# Point mutations in a minibinder against a Chloroflexota FHA domain-containing protein

The target was an FHA domain-containing protein from unclassified Chloroflexota, possibly represented by just one of its domains.

Target sequence: MNIYAGIQTKAFLIVQRGEEIGEQIILDKQRTTIGRNTDNVIVLTDPRVSRYHAVIQLDPTNGQLSIIDLGSTNGVMVNDRQISRGLPYPLQPRNSIIIGQSVFKLQVRPEGYQPVRPPDRANDPNITQYLEMKRLFS

Starting binder sequence: SILEKMEKLVEKAESDAYFNALFYFLKDEVPLLKNSEESNEKIDEFAKLVRKKFKNYSEEYEDFGDIAYNLIMEVIKSR

The two are predicted to dock like this:
């Protein structure tokens, strides 16, 4: 948890390419695992992703984020650099993280930020607006 | 045209709920441009319009404008 000018913030990943484009994944755990196996926090079905590919660590005392490549076959890129396996690599807002064919962008926003999300049926006002767009488009 | 209909929807964007819905609408429907008779130059102009509209709305929605831009540009690359 980060505090900036007395405002608590949260960090999240935006899926820019790959599976579930546009999804935002809140980084509220001390460890967020990424991999093909279904017990990861972020599960990727991409065959280029190792079963336990990477982990994002949150330091709860200062809110610093780092990523560790857990010995993946195909590696982890942060911005245009492949990071060393096994060594924590510090993350900054707006960094891109590339794992297999997936690209994530790290962002930090104020705690009350409401993430952009897919429309669904659970009384989501976005579904009403989305369906109206579809009606007008047809 | 399909492109003209999309442009009208983009130009109407004005609120958080609208931009959220618009992003997912574009994600779902932009692939239809692959089969359109519109020139790649017009599709490129549309991609820029979308990105600008999202960016001008808010810093938070700028990221989604960039994603939508790239989705539209993939149509050009695919045909």
């Amino acid at each position: 948890m980060n505090i900036y000018a007395g405002i608590q913030t949260k960090a999240f990943l935006i899926v820019q390419r790959g599976e579930e484009i546009g999804e935002q994944i809140i980084l509220d755990k001390q460890r967020t695992t990424i991999g093909r196996n279904t017990d990861n926090v972020i599960v990727l079905t991409d065959p280029r992703v190792s079963r336990y590919h990477a982990v994002i660590q949150l330091d709860p005392t200062n809110g610093q984020l780092s990523i560790i490549d857990l010995g993946s076959t195909n590696g982890v890129m942060v911005n245009d650099r492949q990071i060393s396996r096994g060594l924590p690599y510090p993350l900054q807002p707006r960094n891109s993280i590339i794992i297999g064919q997936s690209v994530f962008k790290l962002q930090v926003r104020p705690e009350g930020y409401q993430p952009v999300r897919p429309p669904d049926r659970a009384n989501d006002p976005n579904i009403t607006q989305y369906l109206e767009m579809k009606r007008l488009f047809s | 045209s399909i492109l003209e209909k999309m442009e009208k929807l983009v130009e109407k964007a004005e609120s958080d709920a609208y931009f959220n819905a618009l992003f997912y609408f574009l994600k779902d429907e932009v692939p239809l441009l692959k089969n359109s008779e519109e020139s790649n130059e017009k599709i490129d102009e549309f991609a820029k319009l979308v990105r600008k509209k999202f960016k001008n709305y808010s810093e938070e929605y700028e990221d989604f404008g960039d994603i939508a831009y790239n989705l539209i540009m993939e149509v050009i690359k695919s045909r």

All structures, and all judgements of whether a mutation strengthened, weakened or maintained binding, came from computation rather than measurement.

## K27Y

The starting design served as the first incumbent, the best design so far. Its Lys27, in helix 2, lay against target Ile21 and hydrogen-bonded to that residue's backbone. Predicted binding under K27Y was severely impaired. The mutant could not be placed reliably on the target. A rigid aromatic ring probably could not reproduce the reach of lysine's flexible, amine-tipped chain.

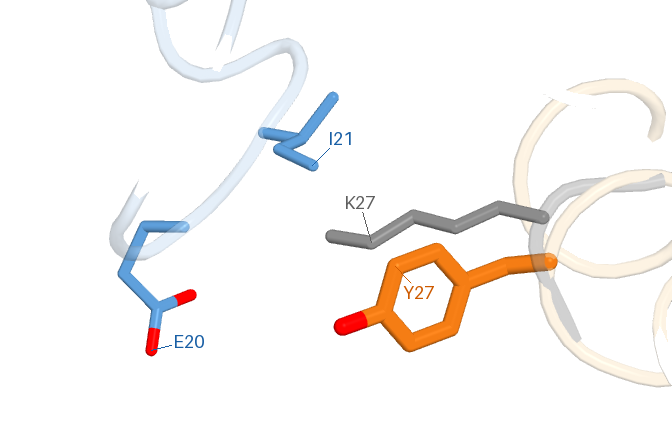
K27Y overlaid on the earlier design's pose near target Glu20 and Ile21, with the old side chain in gray, the new one in orange and target residues in blue. Each close-up shows one of several predicted models, with close polar atoms joined by dashes; some don't hold up in repeat predictions, and the text doesn't count them.

## F23Y

Binder Phe23, also in helix 2, rested on target Gly22. Were the binder to take on F23Y, the expected result would be a loss of binding. No dependable arrangement of the complex emerged. Tyrosine adds only a hydroxyl, so the site may lack either room or a polar partner for it.

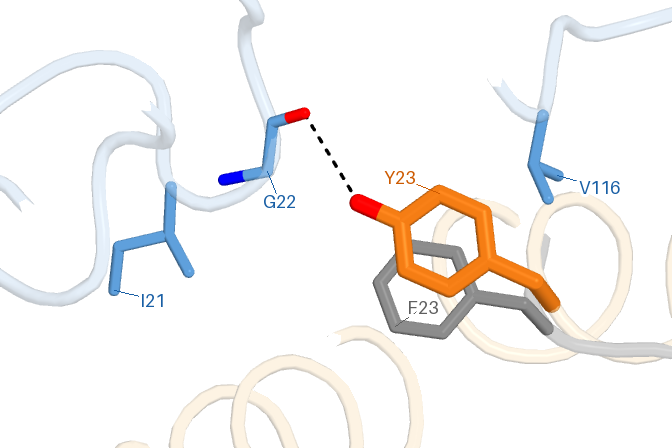
F23Y with target Ile21, Gly22 and Val116.

## I67L

Ile67, in binder helix 4, packed against the target strand residues Ile14 and Gln16. The model indicated that, should I67L be adopted, the target would be held far more weakly. The mutant's position was uncertain. Since leucine matches isoleucine in size and hydrophobicity, the loss suggested that the shape of the side chain mattered, particularly its branch near the backbone.

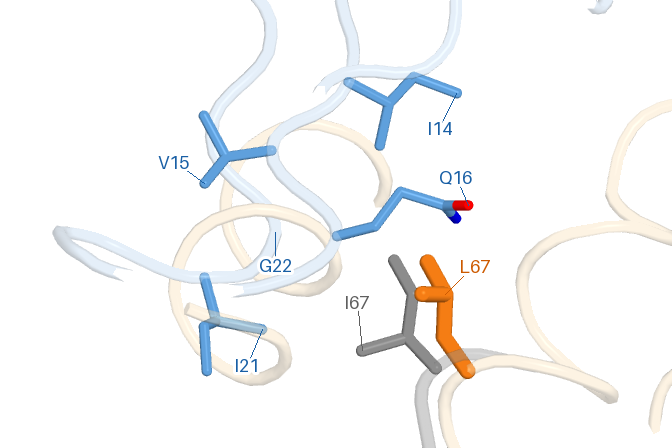
I67L superimposed on the earlier design's pose, with target Ile14, Val15, Gln16, Ile21 and Gly22.

## I67K

The next mutant replaced the same isoleucine, which touched target Ile14 and Gln16, with lysine. Computed engagement of the target by the I67K mutant waned. Again the binding mode was unresolved. An unbranched, charged chain was probably a poor substitute for a compact nonpolar group against target Ile14.

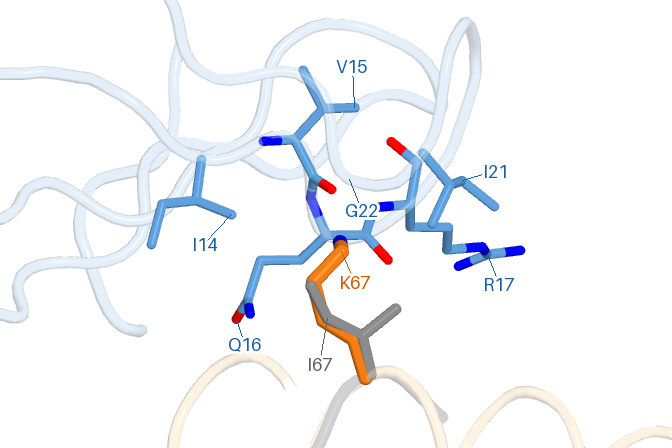
I67K laid onto the earlier design's pose, with target Ile14, Val15, Gln16, Arg17, Ile21 and Gly22.

## F64H

Binder Phe64, in helix 4, contacted target Ile14, Gly22, Gln24 and Val116. By the model's reckoning, the F64H mutant was a much stronger binder than the incumbent, which it replaced.

His64 kept these contacts and added a hydrogen bond to the backbone of target Gly22, while binder Tyr24 lost its own bond to that backbone. The imidazole appeared to suit this partly polar site because it packs as a flat ring and also hydrogen-bonds, which a phenyl ring cannot readily do.

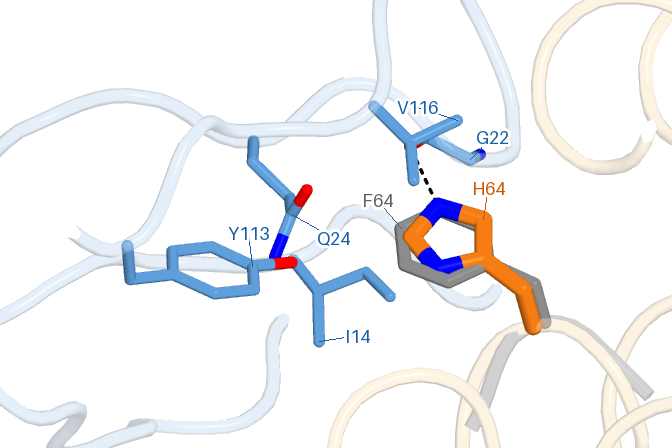
F64H among target Ile14, Gly22, Gln24, Tyr113 and Val116.

## L9F

In the new incumbent, Leu9 of helix 1 touched Leu136 and Phe137 on the target's C-terminal helix. Binding under L9F was predicted to be impaired. Phe9 retained both partners and reached target Met133, and binder Asp63 gained packing against target Ile14 and Gln107. These added contacts did not explain the decline, although the larger ring may have fitted less comfortably.

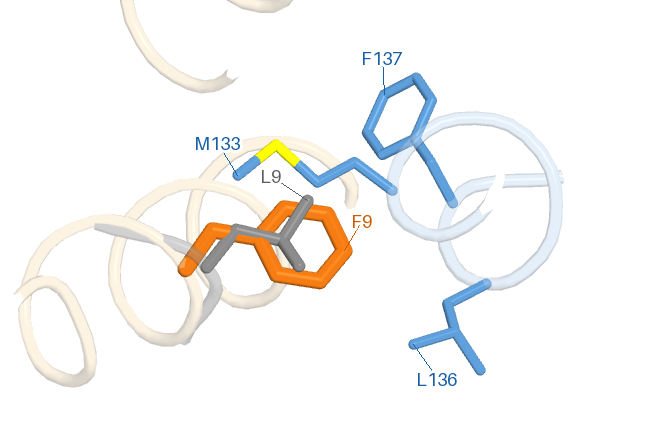
L9F beside target Met133, Leu136 and Phe137.

## I67M

Here methionine replaced binder Ile67, the neighbor of target Ile14 and Gln16. Taking on I67M was expected to cost the binder some of its affinity. Met67 kept both contacts and extended to target Ile21 and Gly22, but binder His64 no longer packed against Gly22, nor binder Glu60 against target Arg109. The longer chain may have unsettled helix 4. As with leucine and lysine, the result pointed to a preference for isoleucine's shape.

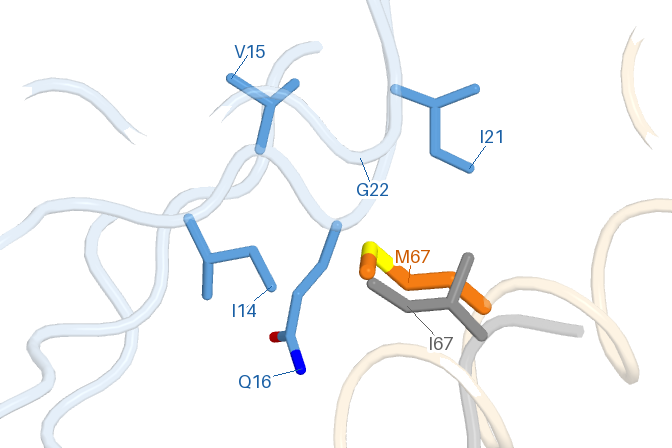
I67M with target Ile14, Val15, Gln16, Ile21 and Gly22.

## K27N

Binder Lys27, still hydrogen-bonded to the backbone of target Ile21, was changed to asparagine. Should K27N be adopted, the target would be held more weakly, according to the prediction. Asn27 only grazed Ile21, presumably being too short to make the bond. Elsewhere, binder Ala17 gained contact with target Pro125, but binder Asn20 lost its hydrogen bond to the target's Arg117 backbone, and binder Tyr24 and Glu60 parted from target Tyr130 and Arg109, respectively.

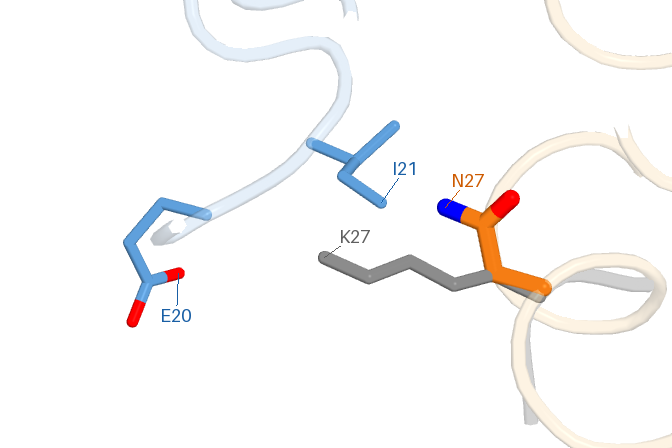
K27N near target Glu20 and Ile21.

## E60K

Glu60, in binder helix 4, lay against target Arg109 and Tyr113. Modelled engagement of the target by the E60K mutant fell sharply. Lys60 kept the Tyr113 contact but not the one with Arg109, while binder Asp63 gained contact with target Ile14. Repulsion between the new lysine and the positively charged arginine was a likely cause.

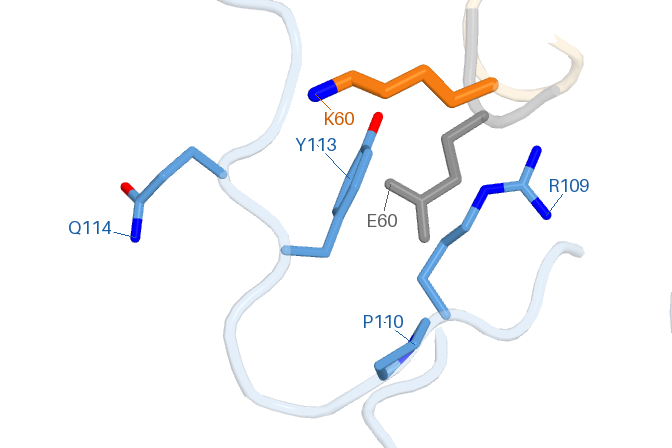
E60K with target Arg109, Pro110, Tyr113 and Gln114.

## M6Y

Binder Met6, in helix 1, was one of several side chains gathered around target Phe137. The model rated the M6Y mutant a much weaker binder than the incumbent. Tyr6 still touched Phe137, but binder Lys5 lost its hydrogen bond to that residue's backbone, and binder Glu29 stopped packing against target Lys134 and Phe137. The bulky ring seemed to disturb a cluster that flexible methionine had accommodated.

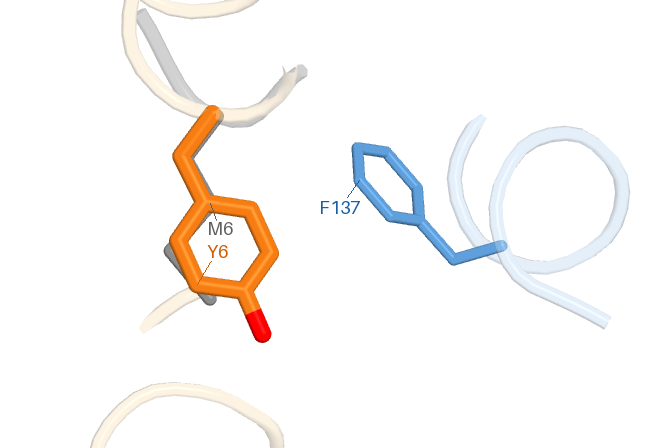
M6Y against target Phe137.

## A21E

Ala21, in binder helix 2, nestled against Gln129, Tyr130 and Met133 of the target's C-terminal helix. Under A21E, computed binding was greatly impaired. The model offered no trustworthy placement for this mutant. A space suited to a methyl group probably could not admit glutamate, whose charge would also be costly to bury.

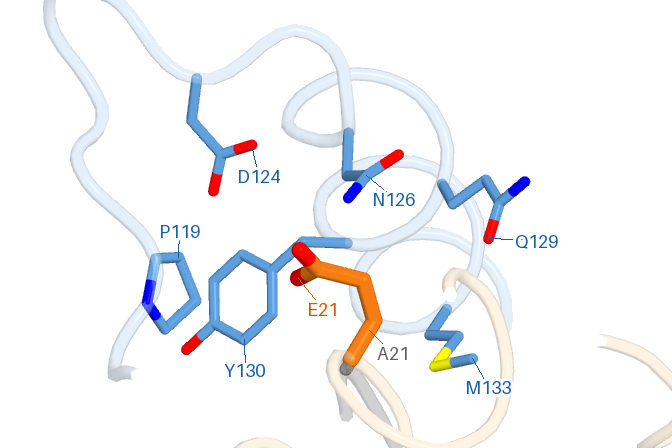
A21E with target Pro119, Asp124, Asn126, Gln129, Tyr130 and Met133.

## F25N

One helical turn further along, binder Phe25 spanned target Tyr130, Met133, Lys134 and Phe137. Were the binder to take on F25N, the predicted result would be a large loss of binding. The complex had no well-defined geometry. A small polar amide presumably could not cover the broad, largely nonpolar surface that the ring had occupied.

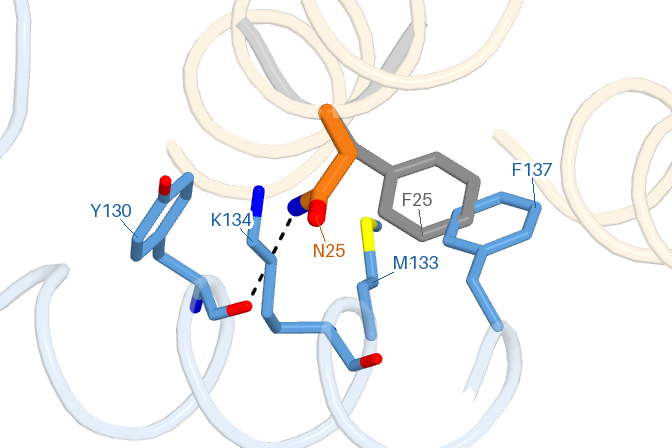
F25N facing target Tyr130, Met133, Lys134 and Phe137.

## E60Y

Tyrosine was substituted for binder Glu60, which contacted target Arg109 and Tyr113. With E60Y adopted, the target was expected to be held more tightly, and this mutant became the incumbent, carrying His64 with it. Tyr60 kept both contacts and added target Pro110. Aromatic rings pack well against proline, tyrosine and the flat guanidinium group of arginine, and such packing apparently outweighed the loss of a complementary charge.

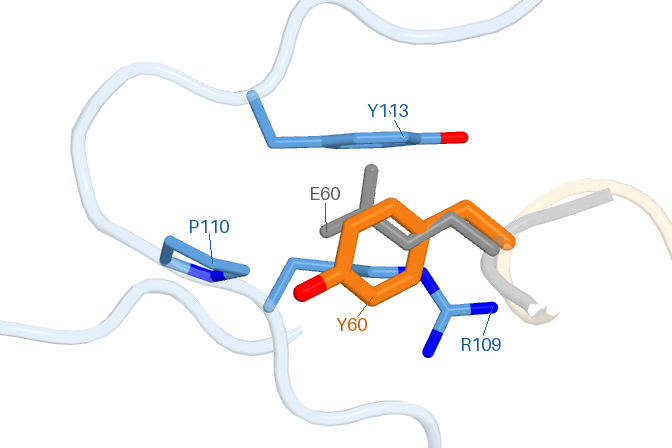
E60Y with target Arg109, Pro110 and Tyr113.

## L32Y

Binder Leu32, in helix 2, touched only Phe137 on the target. Predicted engagement by the L32Y mutant persisted essentially unchanged, and the incumbent was kept. Tyr32 made no consistent contact with the target, suggesting that the leucine had been a minor contributor at the edge of the Phe137 cluster.

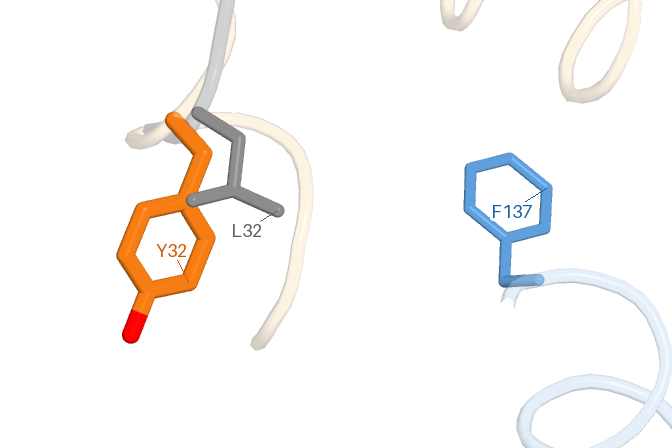
L32Y near target Phe137.

## Y18G

Tyr18, in binder helix 2, leaned on target Met133. By the model's reckoning, the Y18G mutant was about as good a binder as the incumbent, and it was not carried forward. Gly18 lost that packing and formed a backbone hydrogen bond with target Gln129. Either the ring had contributed little or the new bond compensated for it.

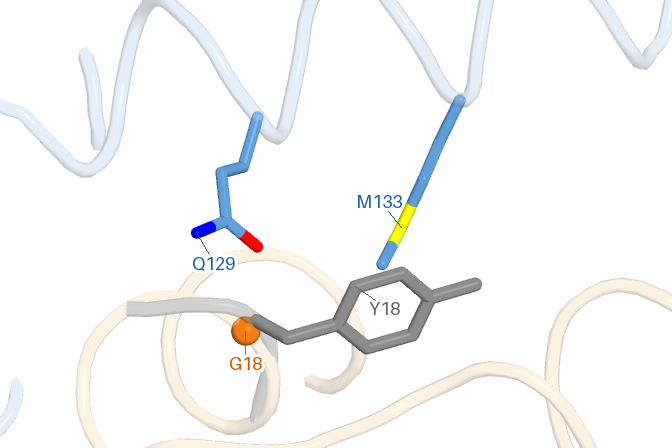
Y18G with target Gln129 and Met133.

## Y60D

The incumbent's Tyr60, which covered target Arg109, Pro110 and Tyr113, was changed to aspartate. Modelled binding under Y60D was heavily impaired. Asp60 formed a salt bridge with Arg109 and still touched Tyr113, but no longer packed against Arg109 or Pro110. Binder Tyr24 also lost contact with target Tyr130. Taken with the glutamate and lysine results, this implied that the site valued a broad ring above either charge.

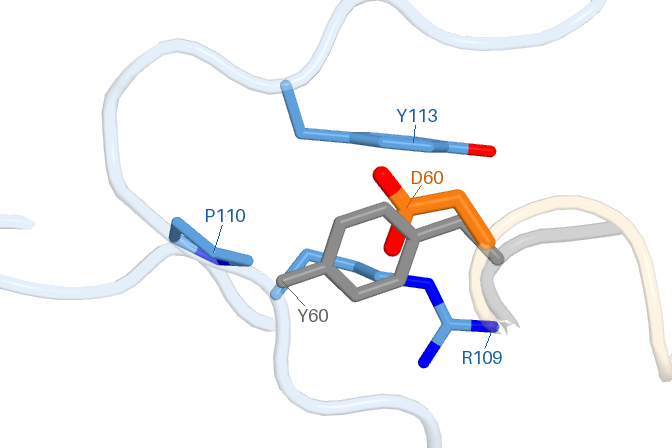
Y60D with target Arg109, Pro110 and Tyr113.

## K27E

Glutamate replaced binder Lys27, the hydrogen-bond partner of the target's Ile21 backbone. Taking on K27E was predicted to bring a major loss of binding. The mutant's orientation on the target remained uncertain. A carboxylate cannot donate a hydrogen bond to a backbone carbonyl, and nearby target Glu20 may have repelled it. Like tyrosine and asparagine, it lacked the long, positively charged chain that this position seemed to need.

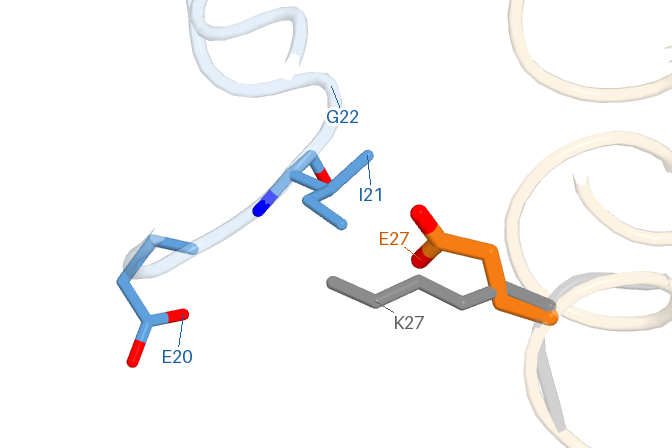
K27E overlaid on the earlier design's pose, with target Glu20, Ile21 and Gly22.

## Y18S

Binder Tyr18, in contact with target Met133, was next shortened to serine. Should Y18S be adopted, the model expected the target to be held about equally tightly, so the incumbent stood. Ser18 merely brushed target Gln129 and Met133. Because no replacement hydrogen bond appeared, the simplest reading of both the glycine and serine mutants was that the ring was dispensable.

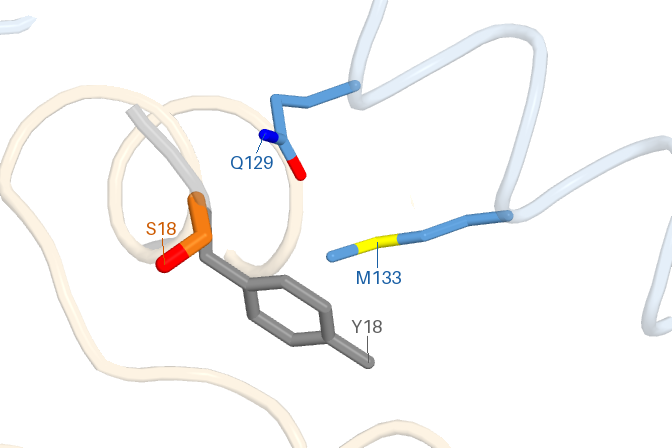
Y18S with target Gln129 and Met133.

## E29K

Glu29, in binder helix 2, packed against target Lys134 and Phe137 and formed a salt bridge with the lysine. Computed engagement of the target by the E29K mutant stayed about the same, and the mutation was not retained. Lys29 touched only Phe137, and binder Tyr24 lost contact with target Tyr130. The contacts did not explain this tolerance, though a solvent-exposed salt bridge often contributes little.

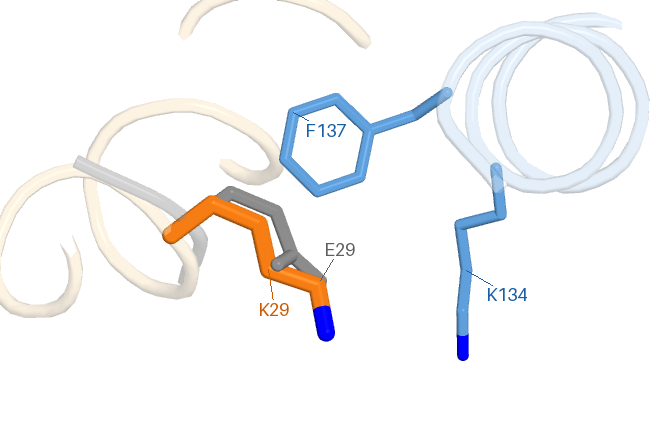
E29K beside target Lys134 and Phe137.

## The final design and the target's preferences

The best design overall combined F64H and E60Y. It had a confidently modelled interface and was predicted to bind far better than the starting design.

Final binder sequence: SILEKMEKLVEKAESDAYFNALFYFLKDEVPLLKNSEESNEKIDEFAKLVRKKFKNYSEYYEDHGDIAYNLIMEVIKSR

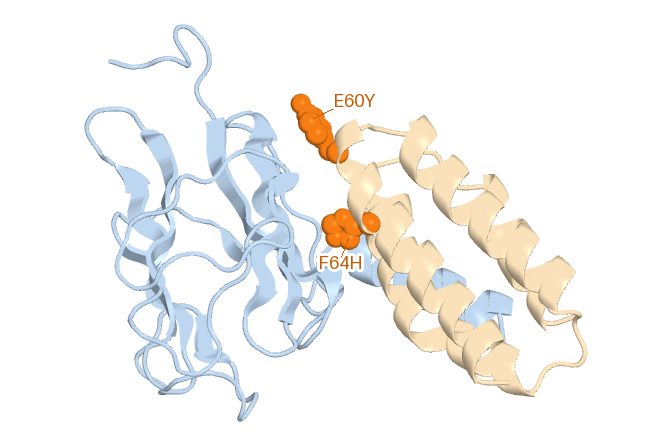
The whole final complex, with the target in pale blue, the binder in pale orange and the side chains that differ from the start as orange spheres.

Against the target's C-terminal helix, the predictions favored a very small side chain at binder position 21, a large hydrophobic ring at 25, and methionine and leucine over aromatics at 6 and 9. Binder Asn20, Tyr24 and Asp28 also contacted this helix or the preceding loop, but were not mutated. Positions 18, 29 and 32 tolerated the substitutions tried.

Against the target's strands and adjoining loops, the predictions favored histidine at binder position 64, able both to pack and to hydrogen-bond to the target's Gly22 backbone, and tyrosine at 60, covering target Arg109, Pro110 and Tyr113. They also favored isoleucine at 67, phenylalanine at 23, and a lysine at 27 to reach the target's Ile21 backbone.

On this computed evidence, a binder should avoid added bulk around target Met133 and Phe137 from helix 1, a charged side chain at 21 or 60, a small polar one at 25, and an acidic, short or aromatic one at 27. Even conservative exchanges at 23 and 67 were disfavored. Neither extra contacts nor a new salt bridge guaranteed stronger predicted binding, which seemed to depend more on how closely each side chain fitted its site.